The target is a response regulator receiver protein from Ignavibacteria, or possibly one domain of it. The site is a largely helical surface with an adjoining loop, where a hydrophobic patch is bordered by charged side chains.

Target sequence: MTTFFDNKVRILVIDDSDIIRNVIKNFLSEYNIEVVMSSDGLEGIQKAIEYKPKLIFLDIMMPNLDGLRMLKVIKVLDDLKDIPVIVISGHTDKKNVLEAVKSGAINVISKPLSKSILIKSIKEALGNDFFANLRNQKLLSNEEKKK

Starting minibinder, 94 residues: SKVLTPEDIAQLERLIAETAKELLKLLRLQASGKVKKPKHKKKHHELTVKALNNLIAARDMYYGEPPPYDSPDEIEEVANEIKKQVDEFIKEVN

The predicted pose of the binder on its target:
């Protein structure tokens, strides 16, 4: 019964760039993860309520709504406030990073994205075991390699 | 420029909480699939944008950002309209 309602692990990407959204989808394609995509903040919040993602990637450079203001909105909505948010930014200087964390982001990652940084950021947000059961044999994790 | 009194701060904290509740009602209503007719989708969108913008304004004022309003009273006036309009919209959709 529960598997019919909770068998999908979802990550939401709110970014107005087709390139960034597709890069993240491609980097995660080997995992049983549904990547929910949104090109604007209001659509993103709607999809967050609908899909209940485990994690949100949020670009702060969206033209119609300041992504930092959108982050602050996410963090006051009861249904969304506990979902970790990782900010994606082309501006990762100290001031921008501090403002994103002050606004409620758990991490800030820079463009251009690498797969290793993306995977590391997800593990930091959701736990080192997050990927363990999301692939066939390769998703059983590195614990099988203990020496 | 304007310094918020303790009463203004308390007012803004209440308005943030209340407007967030109204916004969440609208978001949940959409997610439940009850907003189907084109006229309801349009009204839902308009109310959601209004609630979102007023919530942002209340938070900007609370944190000292320059909002479009001169005082918390203007934010409260809009918040009261939102609450009434959301209540009426939910009855109309149900």
């Amino acid at each position: 019964m529960t598997t019919f309602f909770d068998n999908k692990v979802r990550i939401l990407v709110i970014d107005d760039s087709d390139i960034i959204r597709n890069v993240i989808k491609n980097f995660l394609s080997e995992y049983n993860i549904e990547v929910v995509m949104s090109s604007d903040g209001l659509e993103g919040i709607q999809k967050a309520i609908e899909y209940k993602p485990k994690l949100i990637f949020l670009d702060i450079m969206m033209p119609n709504l300041d992504g930092l203001r959108m982050l602050k909105v996410i963090k006051v909505l009861d249904d969304l406030k506990d979902i970790p948010v990782i900010v994606i930014s082309g501006h990762t200087d100290k001031k921008n990073v501090l403002e994103a964390v002050k606004s409620g982001a758990i991490n800030v990652i820079s463009k251009p994205l690498s797969k290793s940084i993306l995977i590391k950021s997800i593990k930091e947000a959701l736990g080192n075991d997050f990927f363990a059961n999301l692939r066939n044999q390769k998703l059983l994790s590195n614990e099988e390699k203990k020496k | 420029s304007k310094v918020l009194t303790p009463e203004d701060i308390a007012q803004l904290e209440r308005l943030i909480a209340e407007t967030a509740k109204e916004l969440l009602k609208l978001l949940r209503l959409q997610a439940s699939g009850k907003v189907k007719k084109p006229k309801h989708k349009k009204k839902h969108h308009e109310l959601t944008v209004k609630a979102l913008n007023n919530l942002i304004a209340a938070r900007d004022m609370y944190y000292g950002e320059p909002p479009p309003y001169d005082s918390p009273d203007e934010i409260e006036e809009v918040a009261n309209e939102i609450k009434k309009q959301v209540d009426e919209f939910i009855k109309e959709v149900n």

The binder's first helix lies against target I45, Q46, I49 and E50 and reaches the loop at L77 and D79. Its second helix covers target L42, R69, K72, V73 and V76. All structures and binding outcomes here are computed rather than measured. Each variant is made from the template, meaning the best design so far.

## L23R

In the L23R variant, the binder's predicted hold on the target is much weaker. In the template, L23 on helix 1 rests against target L77. With arginine there, the complex has no reliable modelled arrangement, so there are no new contacts to read. A long, charged side chain is probably hard to accommodate against that leucine.

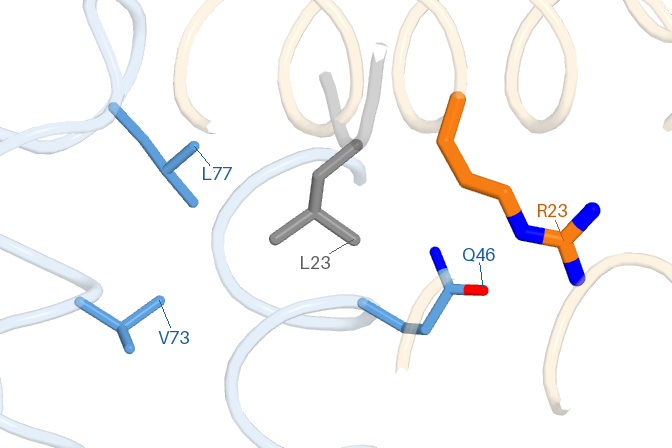
L23R overlaid on the template's pose, with the old side chain in gray, the new one in orange and target Q46, V73 and L77 in blue. The close-ups each come from a single predicted structure, whose polar contacts are dashed; the discussion ignores those that don't recur across predictions.

## L24Q

Set against the template, the L24Q variant is predicted to bind about the same. L24, on helix 1, lies against target D79. Glutamine contacts both D78 and D79 and hydrogen bonds to their backbone. Those bonds may only repay the cost of taking an amide out of water. The template keeps leucine.

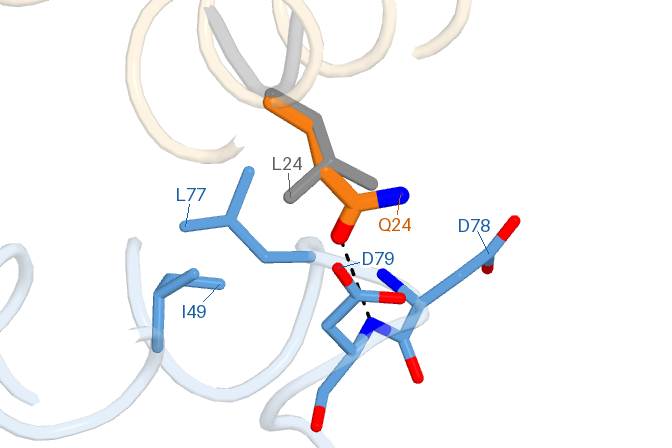
L24Q beside target I49, L77, D78 and D79.

## R28D

The computed effect of R28D on binding is strongly detrimental. R28 reaches from helix 1 to form a salt bridge with target D79, and with aspartate the binder can no longer be placed with confidence. The substitution removes the positive partner and brings an acid near another acid, a likely source of repulsion.

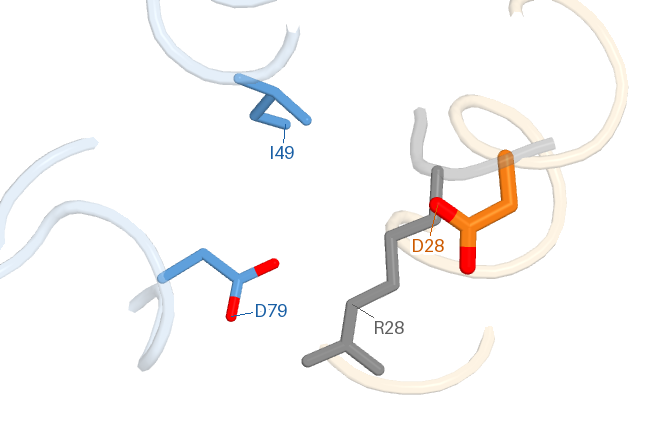
R28D with target I49 and D79.

## L23I

With L23I, the binder's modelled grip on the target is far weaker. Isoleucine still touches target L77, as leucine does, but binder A31 loses its contact with target E50, and binder D60 stops packing against target R69. Branching closer to the backbone may shift how the helices sit, which suggests that this position needs leucine's shape as well as its hydrophobicity.

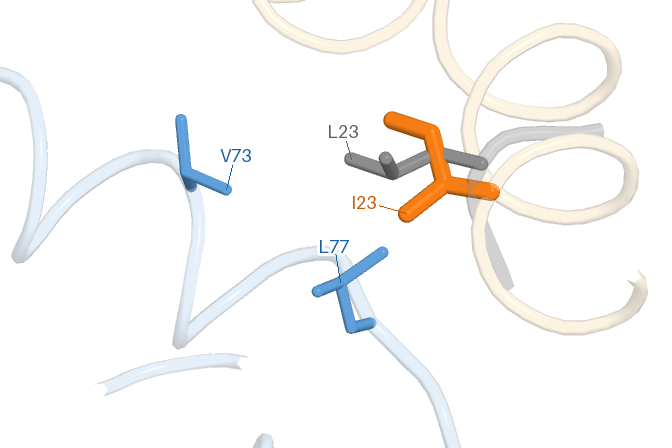
L23I next to target V73 and L77.

## L52H

Compared with the template, the L52H variant is expected to bind more weakly. L52, on helix 2, sits against target L42 and V73. Histidine keeps both neighbors and adds target M70, while the packing of binder D60 against target R69 is lost. The ring's partners are all nonpolar, so the extra contact probably fails to compensate for burying its polar nitrogens.

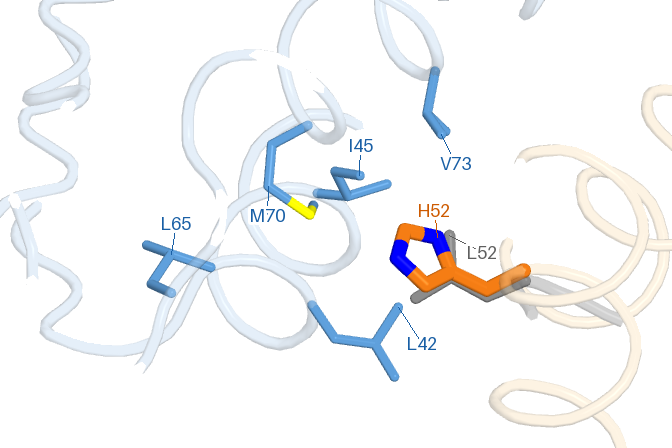
L52H among target L42, I45, L65, M70 and V73.

## L27S

The predicted effect of L27S on binding is severely unfavorable. L27, on helix 1, nestles against target I45, Q46 and I49, whereas the serine variant yields no trustworthy pose. Serine is short and polar, and would presumably leave the two target isoleucines uncovered.

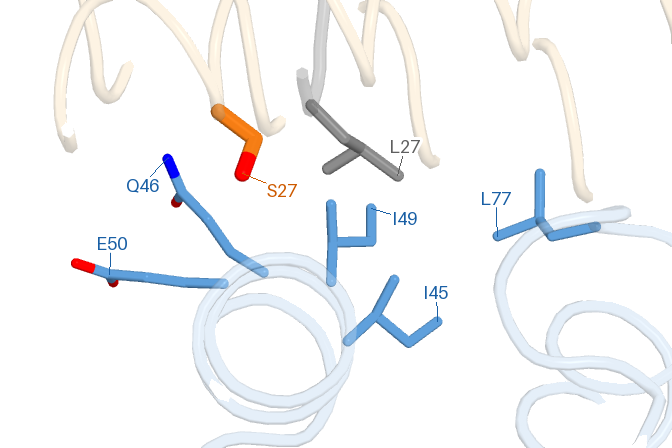
L27S with target I45, Q46, I49, E50 and L77.

## L27Y

In the L27Y variant, the computed hold on the target is much weaker. Leucine's fit against target I45, Q46 and I49 gives way to an uncertain placement of the whole binder. Tyrosine has plenty of nonpolar surface, but its rigid ring and hydroxyl may not fit the space. Taken with serine, this points to a narrow size preference.

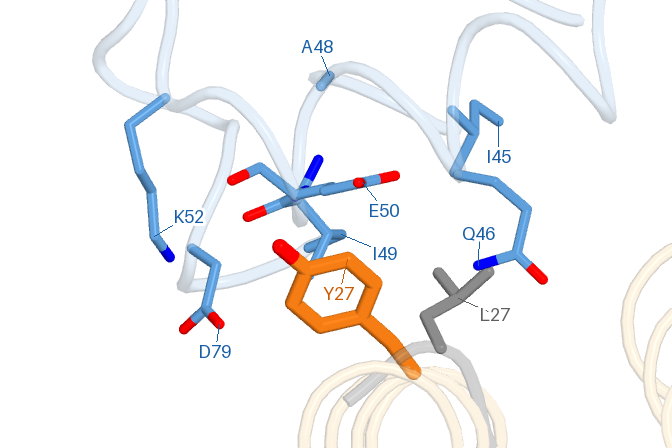
L27Y overlaid on the template's pose, with target residues including I45, Q46, I49 and E50.

## H44L

Against the template, the H44L variant is predicted to bind more tightly. H44, on helix 2, only grazes target Q46, and leucine makes no persistent contact with the target. Binder T48 also loses its contact with target L42, so the contacts do not explain the gain. Leucine favors helix formation and might steady the binder itself, though that is conjecture. H44L is carried forward into the template.

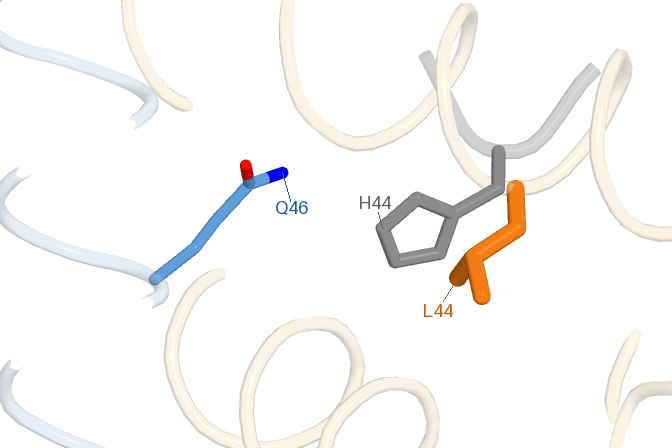
H44L near target Q46.

## R28Y

The modelled effect of R28Y on binding is highly detrimental. Tyrosine gives up arginine's salt bridge to target D79, instead lying against I49 and D79 and hydrogen bonding to K52 and D79 of the target. Along helix 1, binder L24 loses target D78 and D79, and binder A31 loses target E50. Since both aspartate and tyrosine fare badly, the positive charge probably matters here.

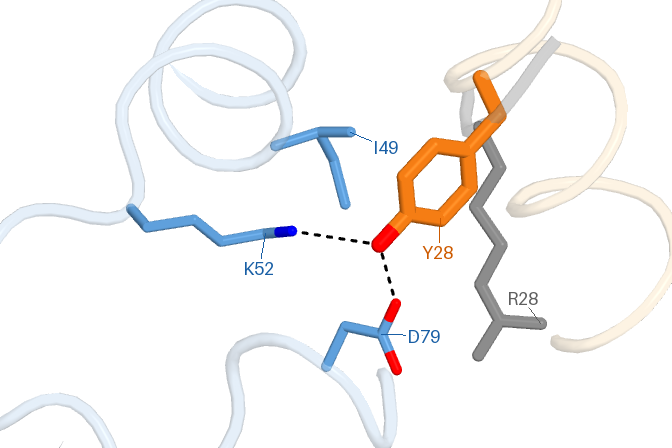
R28Y with target I49, K52 and D79.

## Y63D

With Y63D, the binder's predicted hold on the target is stronger. Y63, on helix 2, leans against target K72, and aspartate turns that contact into a salt bridge. Pairing with the lysine's charge plausibly accounts for the gain. Target V76 also changes partners, gaining binder I16 and losing binder R59. Y63D joins H44L in the template.

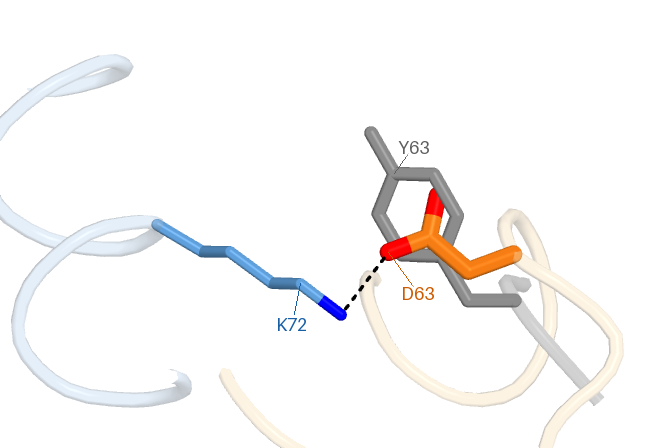
Y63D beside target K72.

## D60S

The D60S variant and the template are expected to bind about equally. D60, on helix 2, packs against target R69 and forms a salt bridge with it, while serine scarcely reaches it. However, binder E65 picks up salt bridges to target R69 and K72, which may offset the loss. The template retains D60.

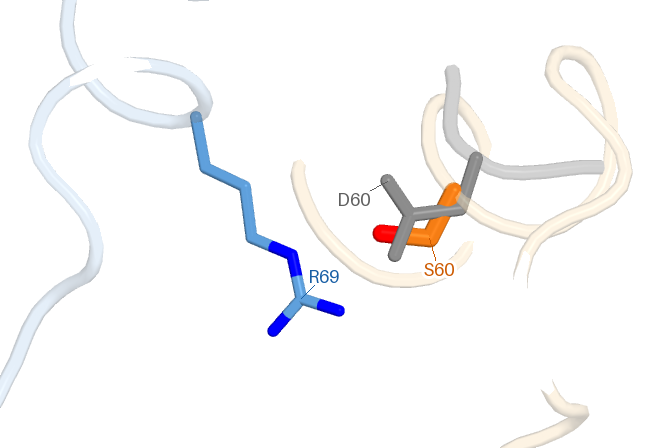
D60S beside target R69.

## I16M

The computed effect of I16M on binding is unfavorable. I16, on helix 1, touches target V76. Methionine finds no lasting partner on the target, and binder A20 loses its contact with V76 too. The more flexible side chain seems less able than isoleucine to keep this part of the helix against the valine.

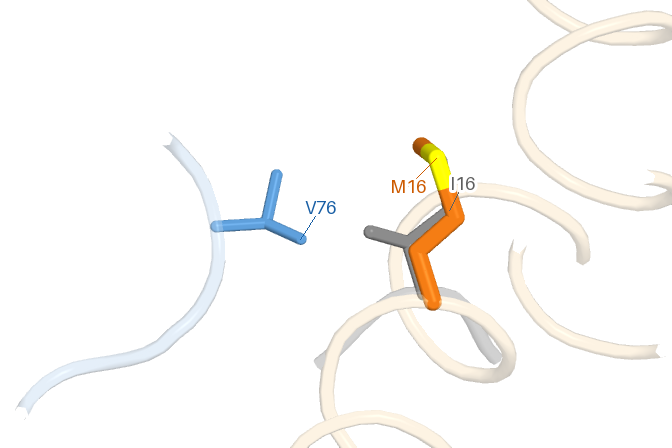
I16M near target V76.

## A20W

In the A20W variant, the predicted hold on the target is far weaker. A20, on helix 1, meets target V76 with only a methyl group, and with tryptophan no dependable complex emerges. An alanine in contact implies a close approach, so the indole probably has too little room.

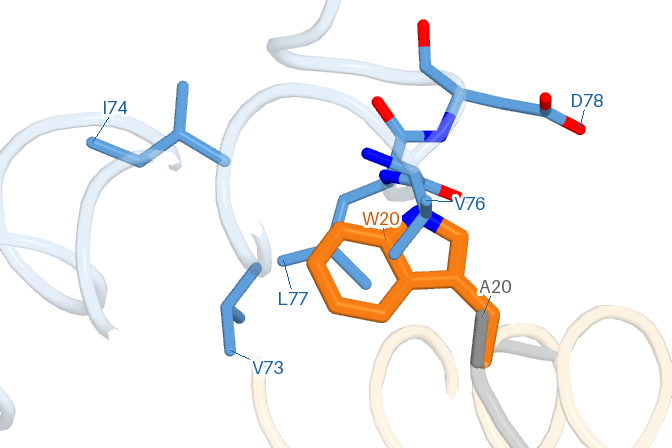
A20W overlaid on the template's pose, with target V73, I74, V76, L77 and D78.

## I56E

Relative to the template, the I56E variant is modelled as binding more weakly. I56, on helix 2, lies along target R69. Glutamate keeps that contact but forms no salt bridge despite the opposite charge, and binder R59 loses its contact with target K72. Arginine also offers a nonpolar stem, which may be why isoleucine suits this spot better.

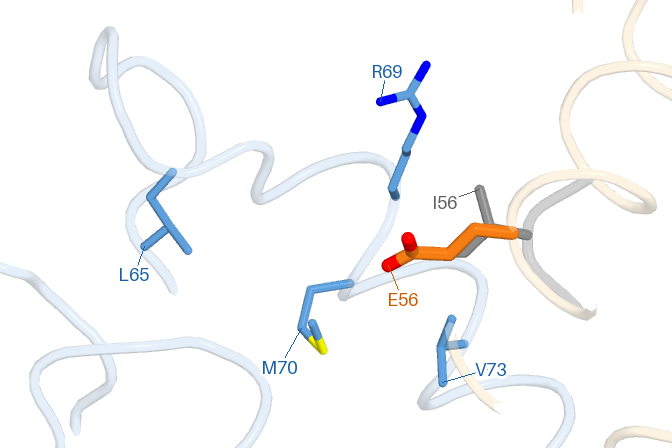
I56E among target L65, R69, M70 and V73.

## L27K

The predicted effect of L27K on binding is strongly detrimental. Where leucine covers target I45, Q46 and I49, lysine leaves the binder without a well-defined placement. Target E50 and D79 are in the vicinity, but the cost of putting a charge against the isoleucines likely outweighs any attraction to those acids.

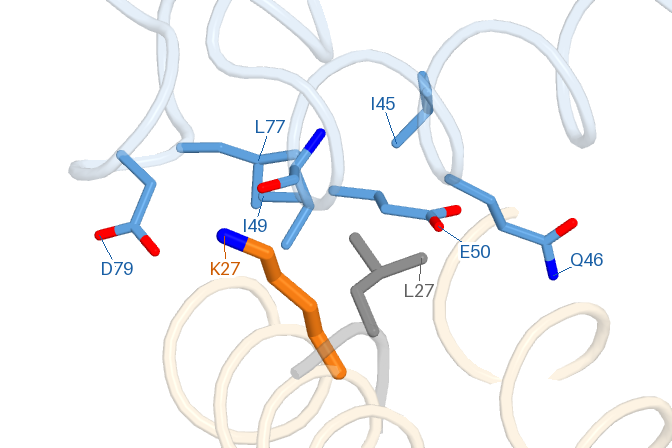
L27K overlaid on the template's pose, with target I45, Q46, I49, E50, L77 and D79.

## E18Q

With E18Q, the binder's computed hold on the target is essentially unchanged. Although position 18 is on helix 1, neither glutamate nor glutamine engages the target consistently, so removing the charge probably matters little to the interface. The template keeps E18.

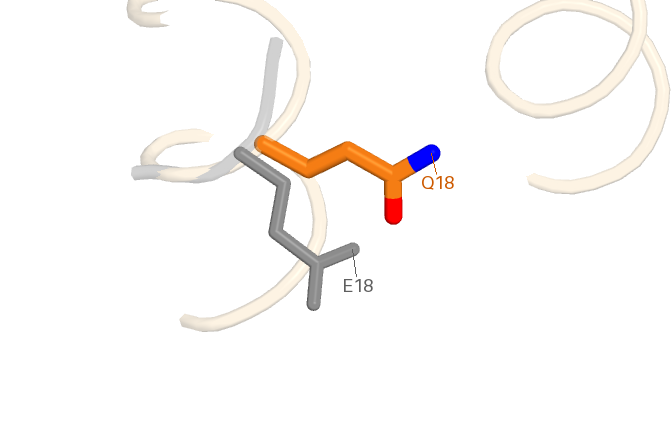
E18Q, with no target residue close enough to be drawn.

## Q85E

Set beside the template, the Q85E variant is predicted to bind about as well. Position 85 is on helix 3, and neither side chain makes sustained contact with the target. The added charge is presumably too remote to count, and the substitution is not kept.

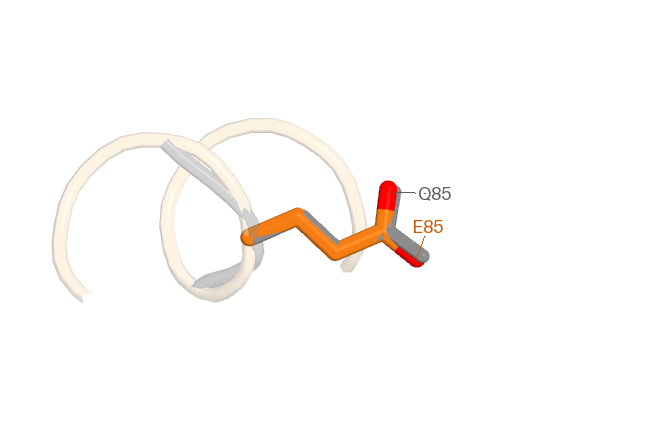
Q85E, with no target residue near enough to show.

## The final design

The best design overall carries H44L and Y63D. It is predicted to bind better than the starting design, and its interface is modelled with confidence.

Final sequence: SKVLTPEDIAQLERLIAETAKELLKLLRLQASGKVKKPKHKKKLHELTVKALNNLIAARDMYDGEPPPYDSPDEIEEVANEIKKQVDEFIKEVN

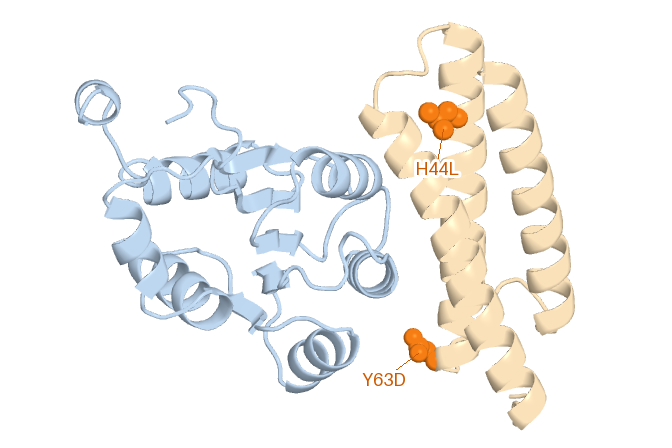
The whole final complex, with the target in pale blue, the binder in pale orange and the side chains changed by H44L and Y63D as orange spheres.

## What this target wants

The predictions favor a closely fitted hydrophobic center. On helix 1, that means leucine at 23 against target L77 and leucine at 27 against target I45, Q46 and I49, with isoleucine at 16 and a small residue at 20 beside target V76. On helix 2, they favor nonpolar residues at 52 and 56, against target V73 and R69 respectively. Binder L55 also covers target V73 and V76, though no variant tests it.

Around that center, they favor complementary charges: arginine at binder position 28 for target D79, and aspartate at 63 for target K72. The acid at binder position 60 appears replaceable, perhaps because another acid can reach target R69. Leucine is preferred to histidine at binder position 44 for reasons the contacts do not reveal, and positions 18, 24 and 85 tolerate the polar substitutions tried.

The predictions argue against polar or charged side chains in the hydrophobic center, bulky rings at binder positions 20 and 27, and loss of the positive charge at 28. Even a conservative substitution deserves caution, since isoleucine for leucine at 23 carries a large predicted cost.